Student: How does a binder grip a largely helical surface where greasy side chains lie among charges of both signs? That is the problem posed by this site on PuuR, an HTH-type transcriptional regulator from Negativicutes.

The target sequence is: MTIAERIIYLRREKGYSTNKLAQLAEIGQATLREIEIGKKSPNITTLEKICKALEISLADFFTLESDTITINHNNDEMDDLPEHIKQEIDLIKEFVLFKHGIKKPGIDK

The starting nanobody is: QLQLVESGGGLVQAGGSMRLSCAASRNIIEDIMGWHRQAPGKQRELVAKILDGATAYADSVKGRFTISRDNTKNTVYLQMNSLKVEDTAVYYCAAGDVMRFASYWGQGTQVTVSS

Predicted complex (target, then binder):
Amino acid sequence: MTIAERIIYLRREKGYSTNKLAQLAEIGQATLREIEIGKKSPNITTLEKICKALEISLADFFTLESDTITINHNNDEMDDLPEHIKQEIDLIKEFVLFKHGIKKPGIDK
Amino acid sequence: QLQLVESGGGLVQAGGSMRLSCAASRNIIEDIMGWHRQAPGKQRELVAKILDGATAYADSVKGRFTISRDNTKNTVYLQMNSLKVEDTAVYYCAAGDVMRFASYWGQGTQVTVSS
């Protein structure tokens, strides 16, 4: 499930139209429509606004669906991965860095 | 449990036009509908997709192809204008059902563009 599809899934579980979610997240309606059709990939700041409007955390967004989001296969060549998987990996890297503010997890003292 | 049936393919001269249709066996209002194509020896590639009023196109077809839907007929269209020999492929209709985590594909229709 792509990032775009996950946003559609979560908003529909809340009973929100695209326009309603855009309003609650304080982002443009056109921007959210382009995100949902996969024309535009959200950055982590935009995703944070969407998650806040959905009343979930960024962490929950990446772990709420039935499948794991970030499991790397025992695959030595990342360049052979499908494009939507590469995009999700990049967004998760951005999230981890944003969440911790540094390169190492758990160094928050 | 969604069946998709493509029609409208065939032979056309370069520079010509053709419209493909995809009839769905149920309401498709909530589905991500799209067209993909596969030329011999190549991977299947996205051509166009539509959800609500939003559309996205492959760069190779922008300005020449238009995806549309008629929700009252449960039908998706691909209007193909200014056809080129490189547009020759089997064209597949596809539906993404986000809430069921499912994809559905038609059997495909051949489009052949002759010079």

Tutor: It has to cover nonpolar surface without stranding charges away from water. Every structure and binding outcome here is computed, not measured. Numbering runs sequentially along each chain, and each design is built on and compared with the best so far, the working design.

Student: The binder's Gly53, in CDR2, has no lasting target contact. Is predicted binding impaired by Gly53Glu?

Tutor: Not at all; it's enhanced, and Glu53 joins the working design. It lies against the target's Arg33 and forms a salt bridge, which probably explains the gain.

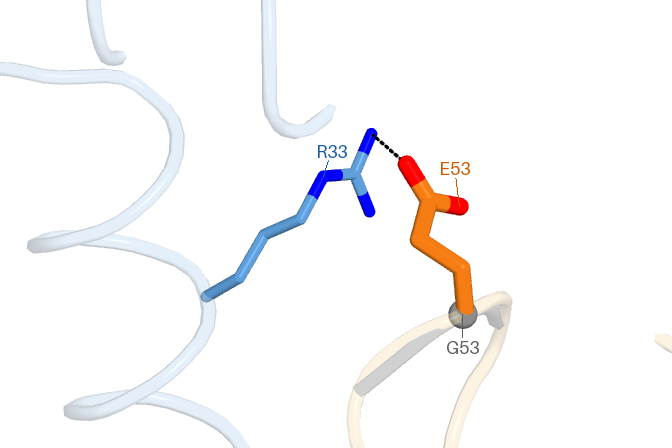
Gly53Glu beside target Arg33, with the old residue gray, the new one orange and the target blue. Dashes in these pictures mark polar contacts in a single prediction; the text counts only contacts that most of the models share.

Student: Binder Ala54, in CDR2, rests on target Arg33 and Ile37, and binder Val98, in CDR3, on target Glu5, Ile8 and Tyr9. Is the effect of Ala54Ser with Val98Ile on computed affinity positive, negative or null?

Tutor: Strongly negative, and no reliable bound arrangement emerges. Added polarity at 54 or bulk at 98 might spoil a close fit, but the two aren't separated.

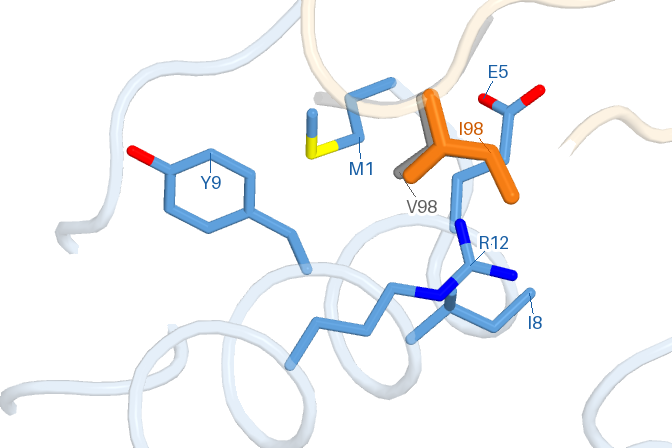
Val98Ile laid onto the earlier pose, near target Glu5, Ile8 and Tyr9.

Student: The binder's Leu51, in CDR2, touches target Ile8. What does Leu51Tyr do to the modelled interaction?

Tutor: It loosens it greatly, leaving the nanobody's placement uncertain. Perhaps the ring doesn't fit with the loop as it stands.

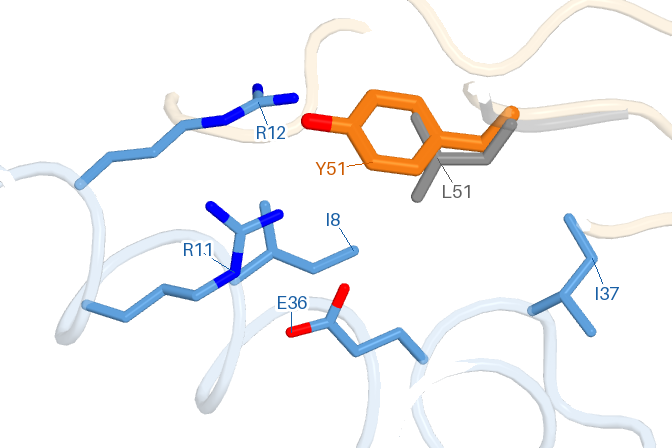
Leu51Tyr on the earlier pose, near target Ile8, Arg11 and Glu36.

Student: Binder Ile32, in CDR1, grazes target Glu5, Ile8 and Ile37. Is Ile32Leu, with Leu51Phe at that Ile8 contact, predicted to bind more strongly or weakly than the working design?

Tutor: Far more weakly, with no dependable structure. A ring at 51 may again be awkward in this setting, though Leu32 could also contribute.

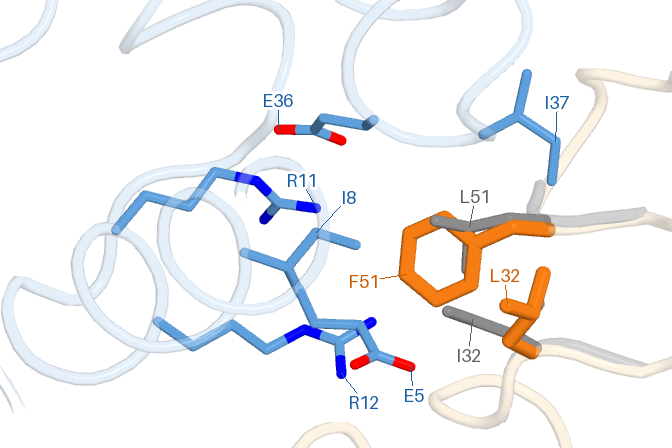
Leu51Phe and Ile32Leu on the earlier pose, near target Glu5, Ile8 and Ile37.

Student: The binder's Gly96, in CDR3, makes no consistent contact. Does Gly96Tyr impair predicted binding?

Tutor: Yes, severely. No trustworthy complex forms in the model, so contacts can't tell us why.

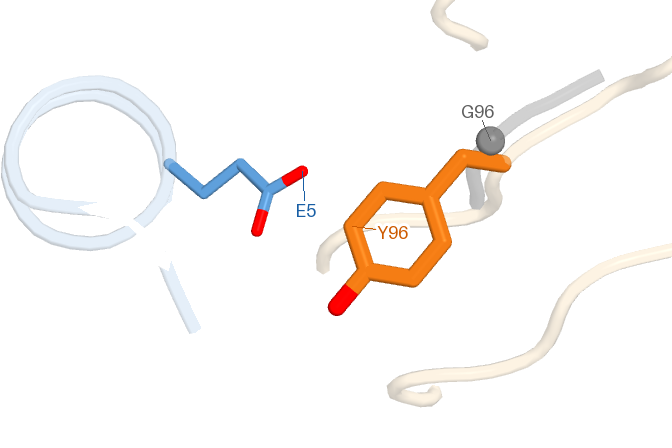
Gly96Tyr beside target Glu5.

Student: Binder Phe101, in CDR3, lies against target Met1 and Tyr9. What is the effect on computed affinity of Phe101Tyr together with Ile32Asp, at that grazing CDR1 position?

Tutor: Sharply negative, and the binding geometry is unresolved. An acid near target Glu5 and two isoleucines could be costly, but the new hydroxyl may share the blame.

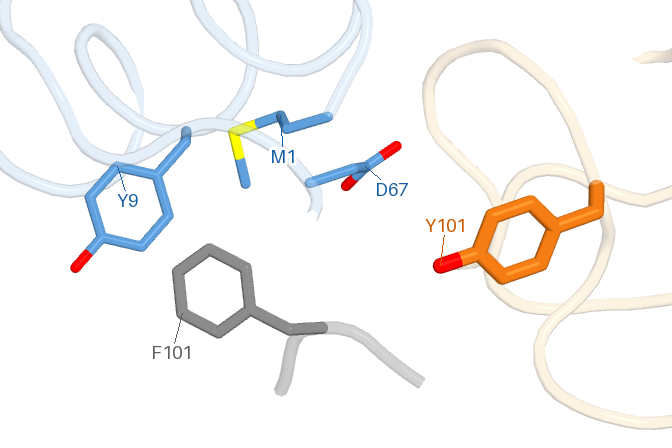
Phe101Tyr on the earlier pose, near target Met1, Tyr9 and Asp67.

Student: Binder Ala56, in CDR2, touches target Ile37, while binder Leu51 still touches target Ile8. What does Leu51Tyr plus Ala56Leu do to the modelled interaction?

Tutor: It tightens it, and both mutations are kept. Tyr51 meets target Ile8 and Glu36 and hydrogen-bonds to Arg11, while Leu56 leans on target Lys39. Binder Glu30 also gains a salt bridge to target Arg12. Since Tyr51 alone fares badly, Leu56 makes the difference, perhaps by seating the loop so that both ring and hydroxyl find partners. Ala56Leu alone is untested.

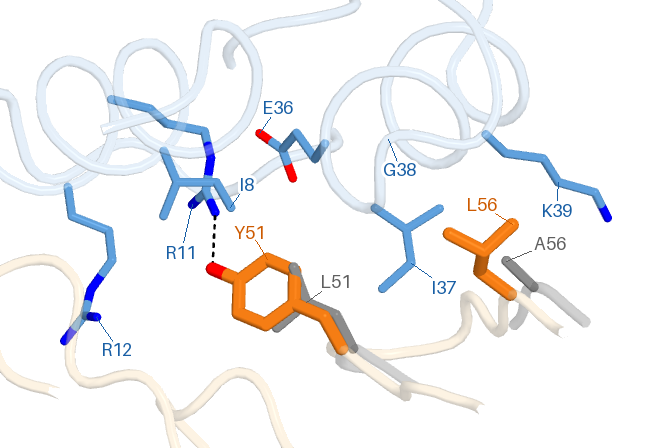
Leu51Tyr and Ala56Leu near target Ile8, Arg11, Glu36 and Lys39.

Student: Glu53Gly removes the bridge to target Arg33, and Gly96Tyr enlarges a residue without a partner. Together, do they give a stronger or weaker predicted binder?

Tutor: Stronger, and both carry forward. Tyr96 reaches target Glu5 and Lys109, while binder Val98 lets go of Glu5. Gly53 has no partner, but binder Asp52 now hydrogen-bonds to target Thr18 and makes a backbone hydrogen bond with Arg33, and binder Ile32 settles against target Ile8. Tyr96 does poorly with Glu53 present, so glycine may let CDR2 adjust to a fit that accommodates it.

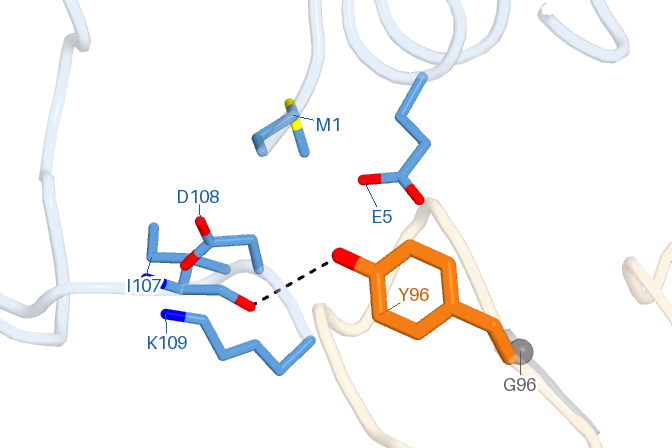
Gly96Tyr near target Met1, Glu5 and Lys109.

Student: In CDR3, Met99 spans target Tyr9, Arg12 and Glu13, and binder Ser103 brushes target Lys109. Is computed binding impaired by Met99Glu with Ser103Gln?

Tutor: Yes, badly, and the nanobody shifts. Glu99 forms a salt bridge with target Arg12 but leaves Tyr9 and Glu13, while Gln103 finds no partner. The charge pair may not repay the lost nonpolar cover, though neither mutation is isolated.

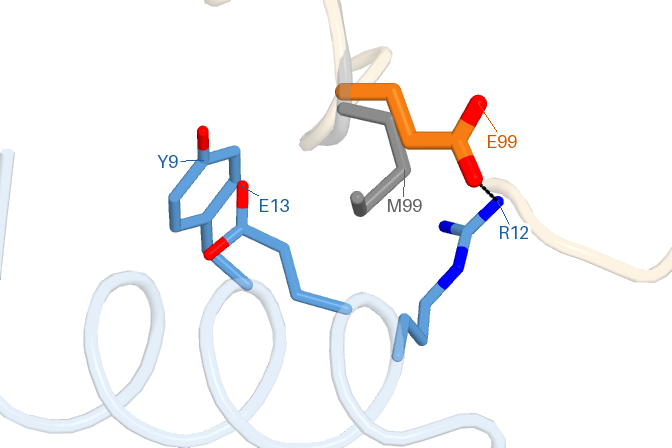
Met99Glu near target Tyr9, Arg12 and Glu13.

Student: Binder Glu30, in CDR1, pairs with target Arg12. Tyr96 touches target Glu5 and Lys109, and Phe101 covers target Met1 and Tyr9. What is the effect of Glu30Asp, Tyr96Arg and Phe101Arg on predicted affinity?

Tutor: Positive, and all three enter the working design. Arg96 forms a salt bridge with target Glu5. Asp30 keeps the Arg12 bridge but loses a backbone hydrogen bond, and Arg101 touches only Met1. Binder Tyr51 and Leu56 gain contact with target Ile37, and binder Val98 regains Glu5. The new charge pair is a plausible cause, but the credit can't be divided.

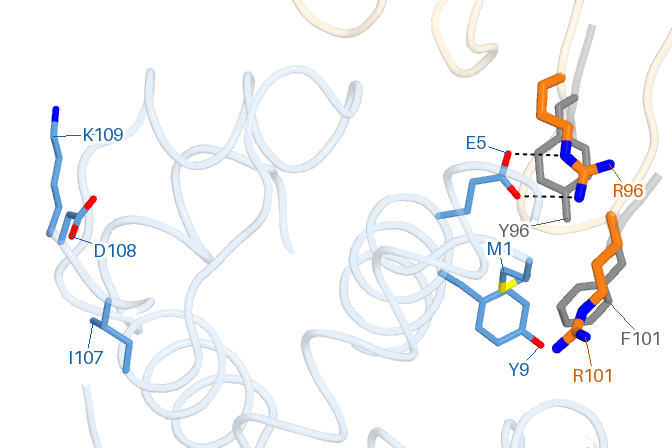
Phe101Arg and Tyr96Arg near target Met1, Glu5 and Tyr9.

Student: Binder Ile50, in CDR2, skims target Ile37. Tyr51 engages target Ile8, Ile37 and Arg11, and Arg101 touches target Met1. What do Ile50Thr, Tyr51Asp and Arg101Gly do to the modelled interaction?

Tutor: They loosen it greatly. Thr50 still skims Ile37, but Gly101 loses Met1, and Asp51 keeps only Ile37 while sitting near target Glu36, which probably repels it. Binder Asp30 and Asp52 also lose their links to target Arg12 and Thr18.

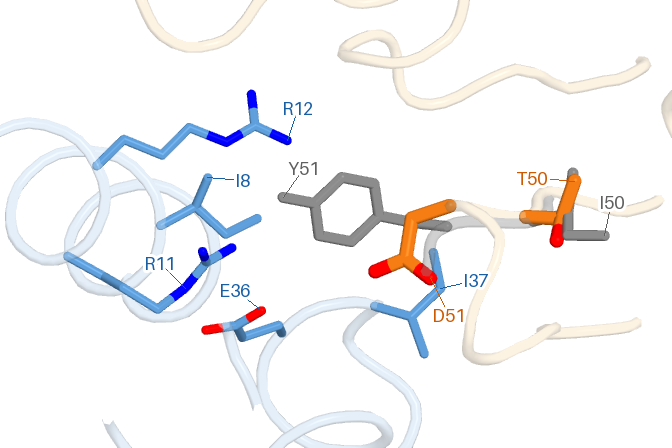
Tyr51Asp and Ile50Thr near target Ile8, Arg11, Glu36 and Ile37.

Student: Binder Ala54 sits against target Arg33 and Ile37, and binder Arg96 pairs with target Glu5. Is the Ala54Gly, Arg96Gly design a stronger or weaker binder?

Tutor: Much weaker in the prediction, with no credible placement. Two glycines remove contacting side chains and add flexibility, and either effect could hurt.

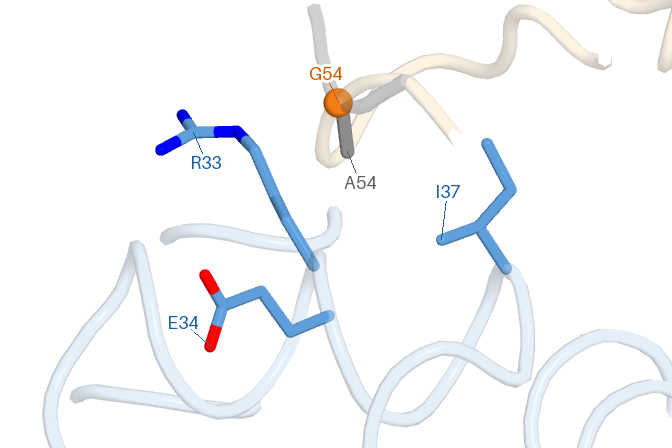
Ala54Gly on the earlier pose, near target Arg33, Glu34 and Ile37.

Student: Binder Ile32 now just brushes target Glu5 and Ile8, while Tyr51 and Arg96 hold the partners we've described. Do Ile32Leu, Tyr51His and Arg96Tyr impair computed binding?

Tutor: Yes, heavily. Leu32 meets target Ile8, and His51 touches target Ile8, Glu36 and Ile37, hydrogen-bonding to Glu36 instead of Arg11. Tyr96 touches target Glu5 without a salt bridge, and binder Val98 loses that residue. The new contacts apparently don't replace those given up.

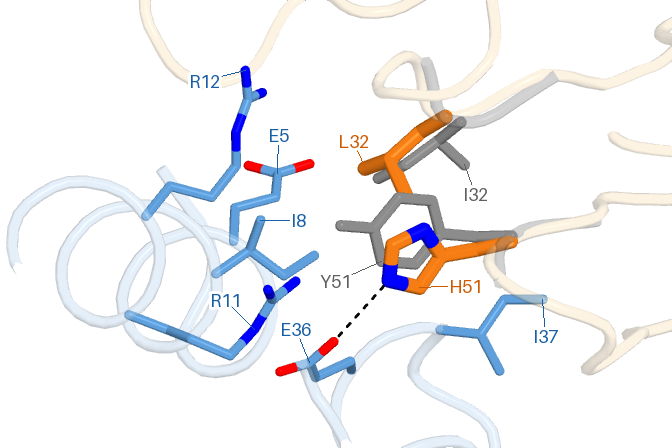
Tyr51His and Ile32Leu near target Ile8, Arg11, Glu36 and Ile37.

Student: Binder Asp30 bridges to target Arg12. Is the effect of Asp30Glu on predicted affinity positive, negative or null?

Tutor: Essentially null, so Asp30 stays. Glutamate makes the same salt bridge, suggesting that either length of acid can reach.

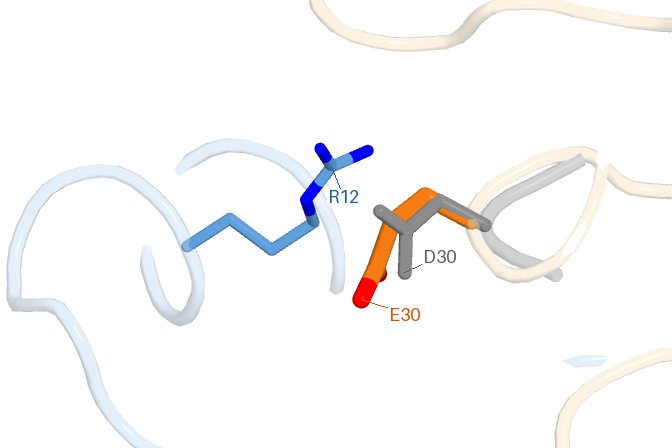
Asp30Glu beside target Arg12.

Student: Tyr51Leu changes the residue on target Ile8, Ile37 and Arg11, Arg96Leu the partner of Glu5, and Val98Ile the one over Glu5, Ile8 and Tyr9. What happens to the modelled interaction?

Tutor: It becomes much looser. Leu51 retains only Ile8, Leu96 touches Glu5 without pairing its charge, and Ile98 keeps valine's neighbours. Binder Asp30 and Asp52 lose target Arg12 and Thr18. Greasy contact seems a poor substitute for those polar links.

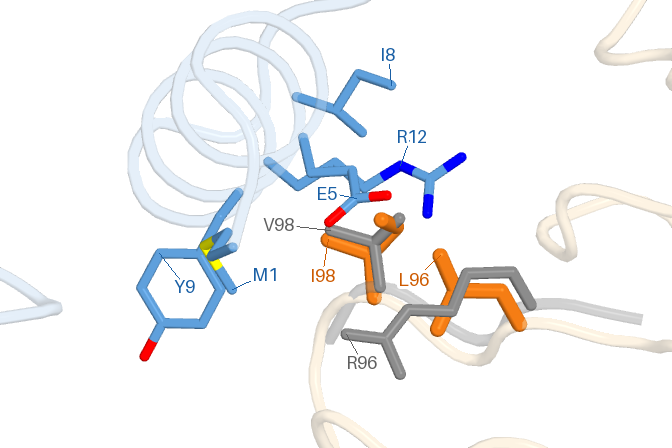
Val98Ile and Arg96Leu near target Glu5, Ile8 and Tyr9.

Student: Binder Ile32 still lies lightly on target Glu5 and Ile8. Is Ile32Arg predicted to give a stronger or weaker binder?

Tutor: Far weaker. Arg32 does form a salt bridge with target Glu5 and hydrogen bonds to the backbone of Glu36 and Ile37. But binder Tyr51 and Leu56 both come off Ile37, so fitting in a long, charged side chain may cost more than it earns.

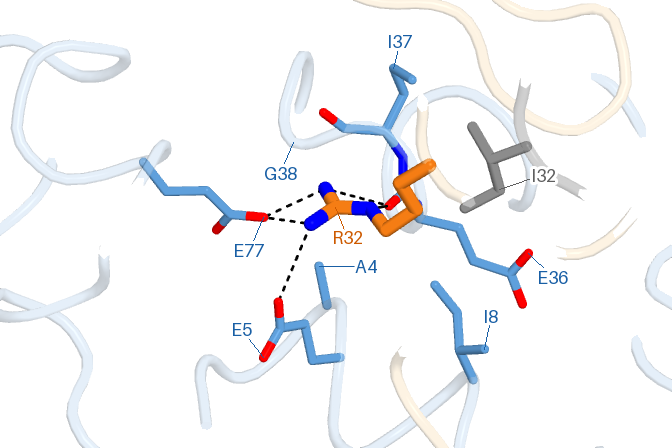
Ile32Arg near target Glu5, Ile8, Glu36 and Ile37.

Student: Binder Asp30 holds target Arg12, while binder Val98 and Met99 together cover target Glu5, Ile8, Tyr9 and Arg12. Is computed binding impaired by Asp30Tyr, Val98Trp and Met99Trp?

Tutor: Yes, drastically, and the model can't place the binder reliably. Two tryptophans may crowd the helix, and tyrosine can't supply the salt bridge.

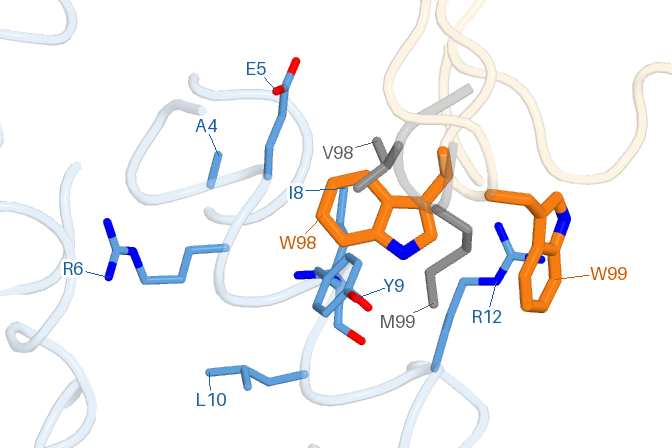
Met99Trp and Val98Trp on the earlier pose, near target Glu5, Ile8, Tyr9 and Arg12.

Student: Binder Thr55, in CDR2, grazes target Ile37 and Lys39. Val98 sits on that same helical patch, and Arg101 on target Met1. What is the effect of Thr55Glu, Val98Glu and Arg101Val on predicted affinity?

Tutor: Very negative, with no convincing complex to inspect. An acid at 98, against target Ile8 and Glu5, is one suspect among the three.

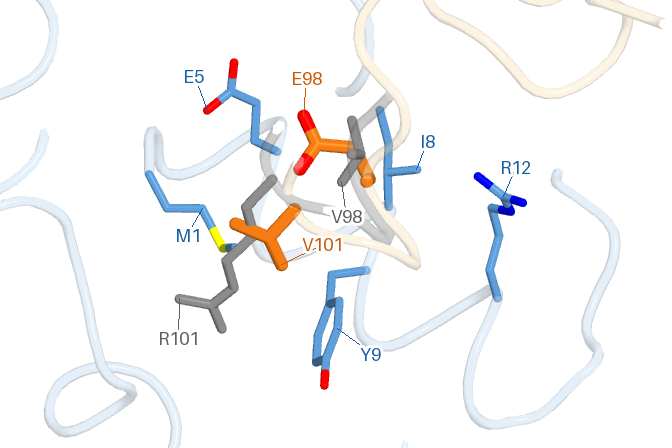
Val98Glu and Arg101Val near target Met1, Glu5, Ile8 and Tyr9.

Student: Which design ranks highest overall?

Tutor: The one carrying Glu30Asp, Leu51Tyr, Ala56Leu, Gly96Arg and Phe101Arg, which is predicted to bind far better than the start.

Its sequence is: QLQLVESGGGLVQAGGSMRLSCAASRNIIDDIMGWHRQAPGKQRELVAKIYDGATLYADSVKGRFTISRDNTKNTVYLQMNSLKVEDTAVYYCAARDVMRRASYWGQGTQVTVSS

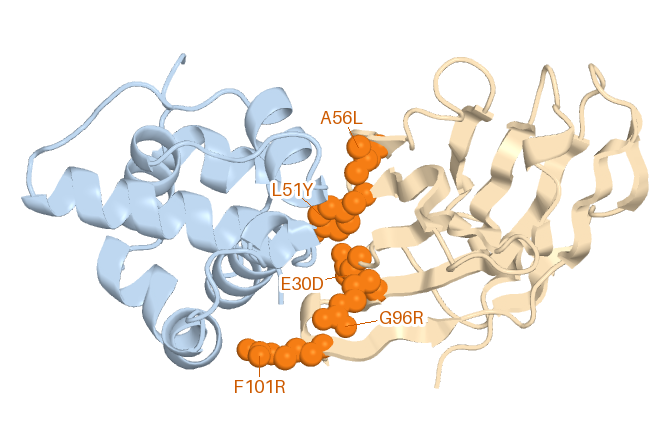
The final complex, with the target pale blue, the binder pale orange and side chains that differ from the start as orange spheres.

Student: So what does this target want from a binder?

Tutor: The predictions favor a snug nonpolar centre bordered by matched polar groups. Binder Tyr51, accompanied by Leu56, covers target Ile8 and Ile37 and hydrogen-bonds to Arg11. Binder Lys49 and the small Ala54 also hold Ile37, while binder Asp52 links to target Thr18 and Arg33. Moderately sized hydrophobic residues at binder 98 and 99 cover the helix around target Tyr9. At the edges, the favored designs put either acid at 30, facing target Arg12, and arginine at 96, facing target Glu5.

The predictions disfavor charge at binder position 32, acids at 51, 98 or 99, extra bulk at 98 and 99, and stripping contact residues to glycine, though most of these warnings come from combined mutations. They also favor judging mutations in context, since tyrosine at 51 or 96 does poorly alone yet belongs to an improved design when a second position changes with it.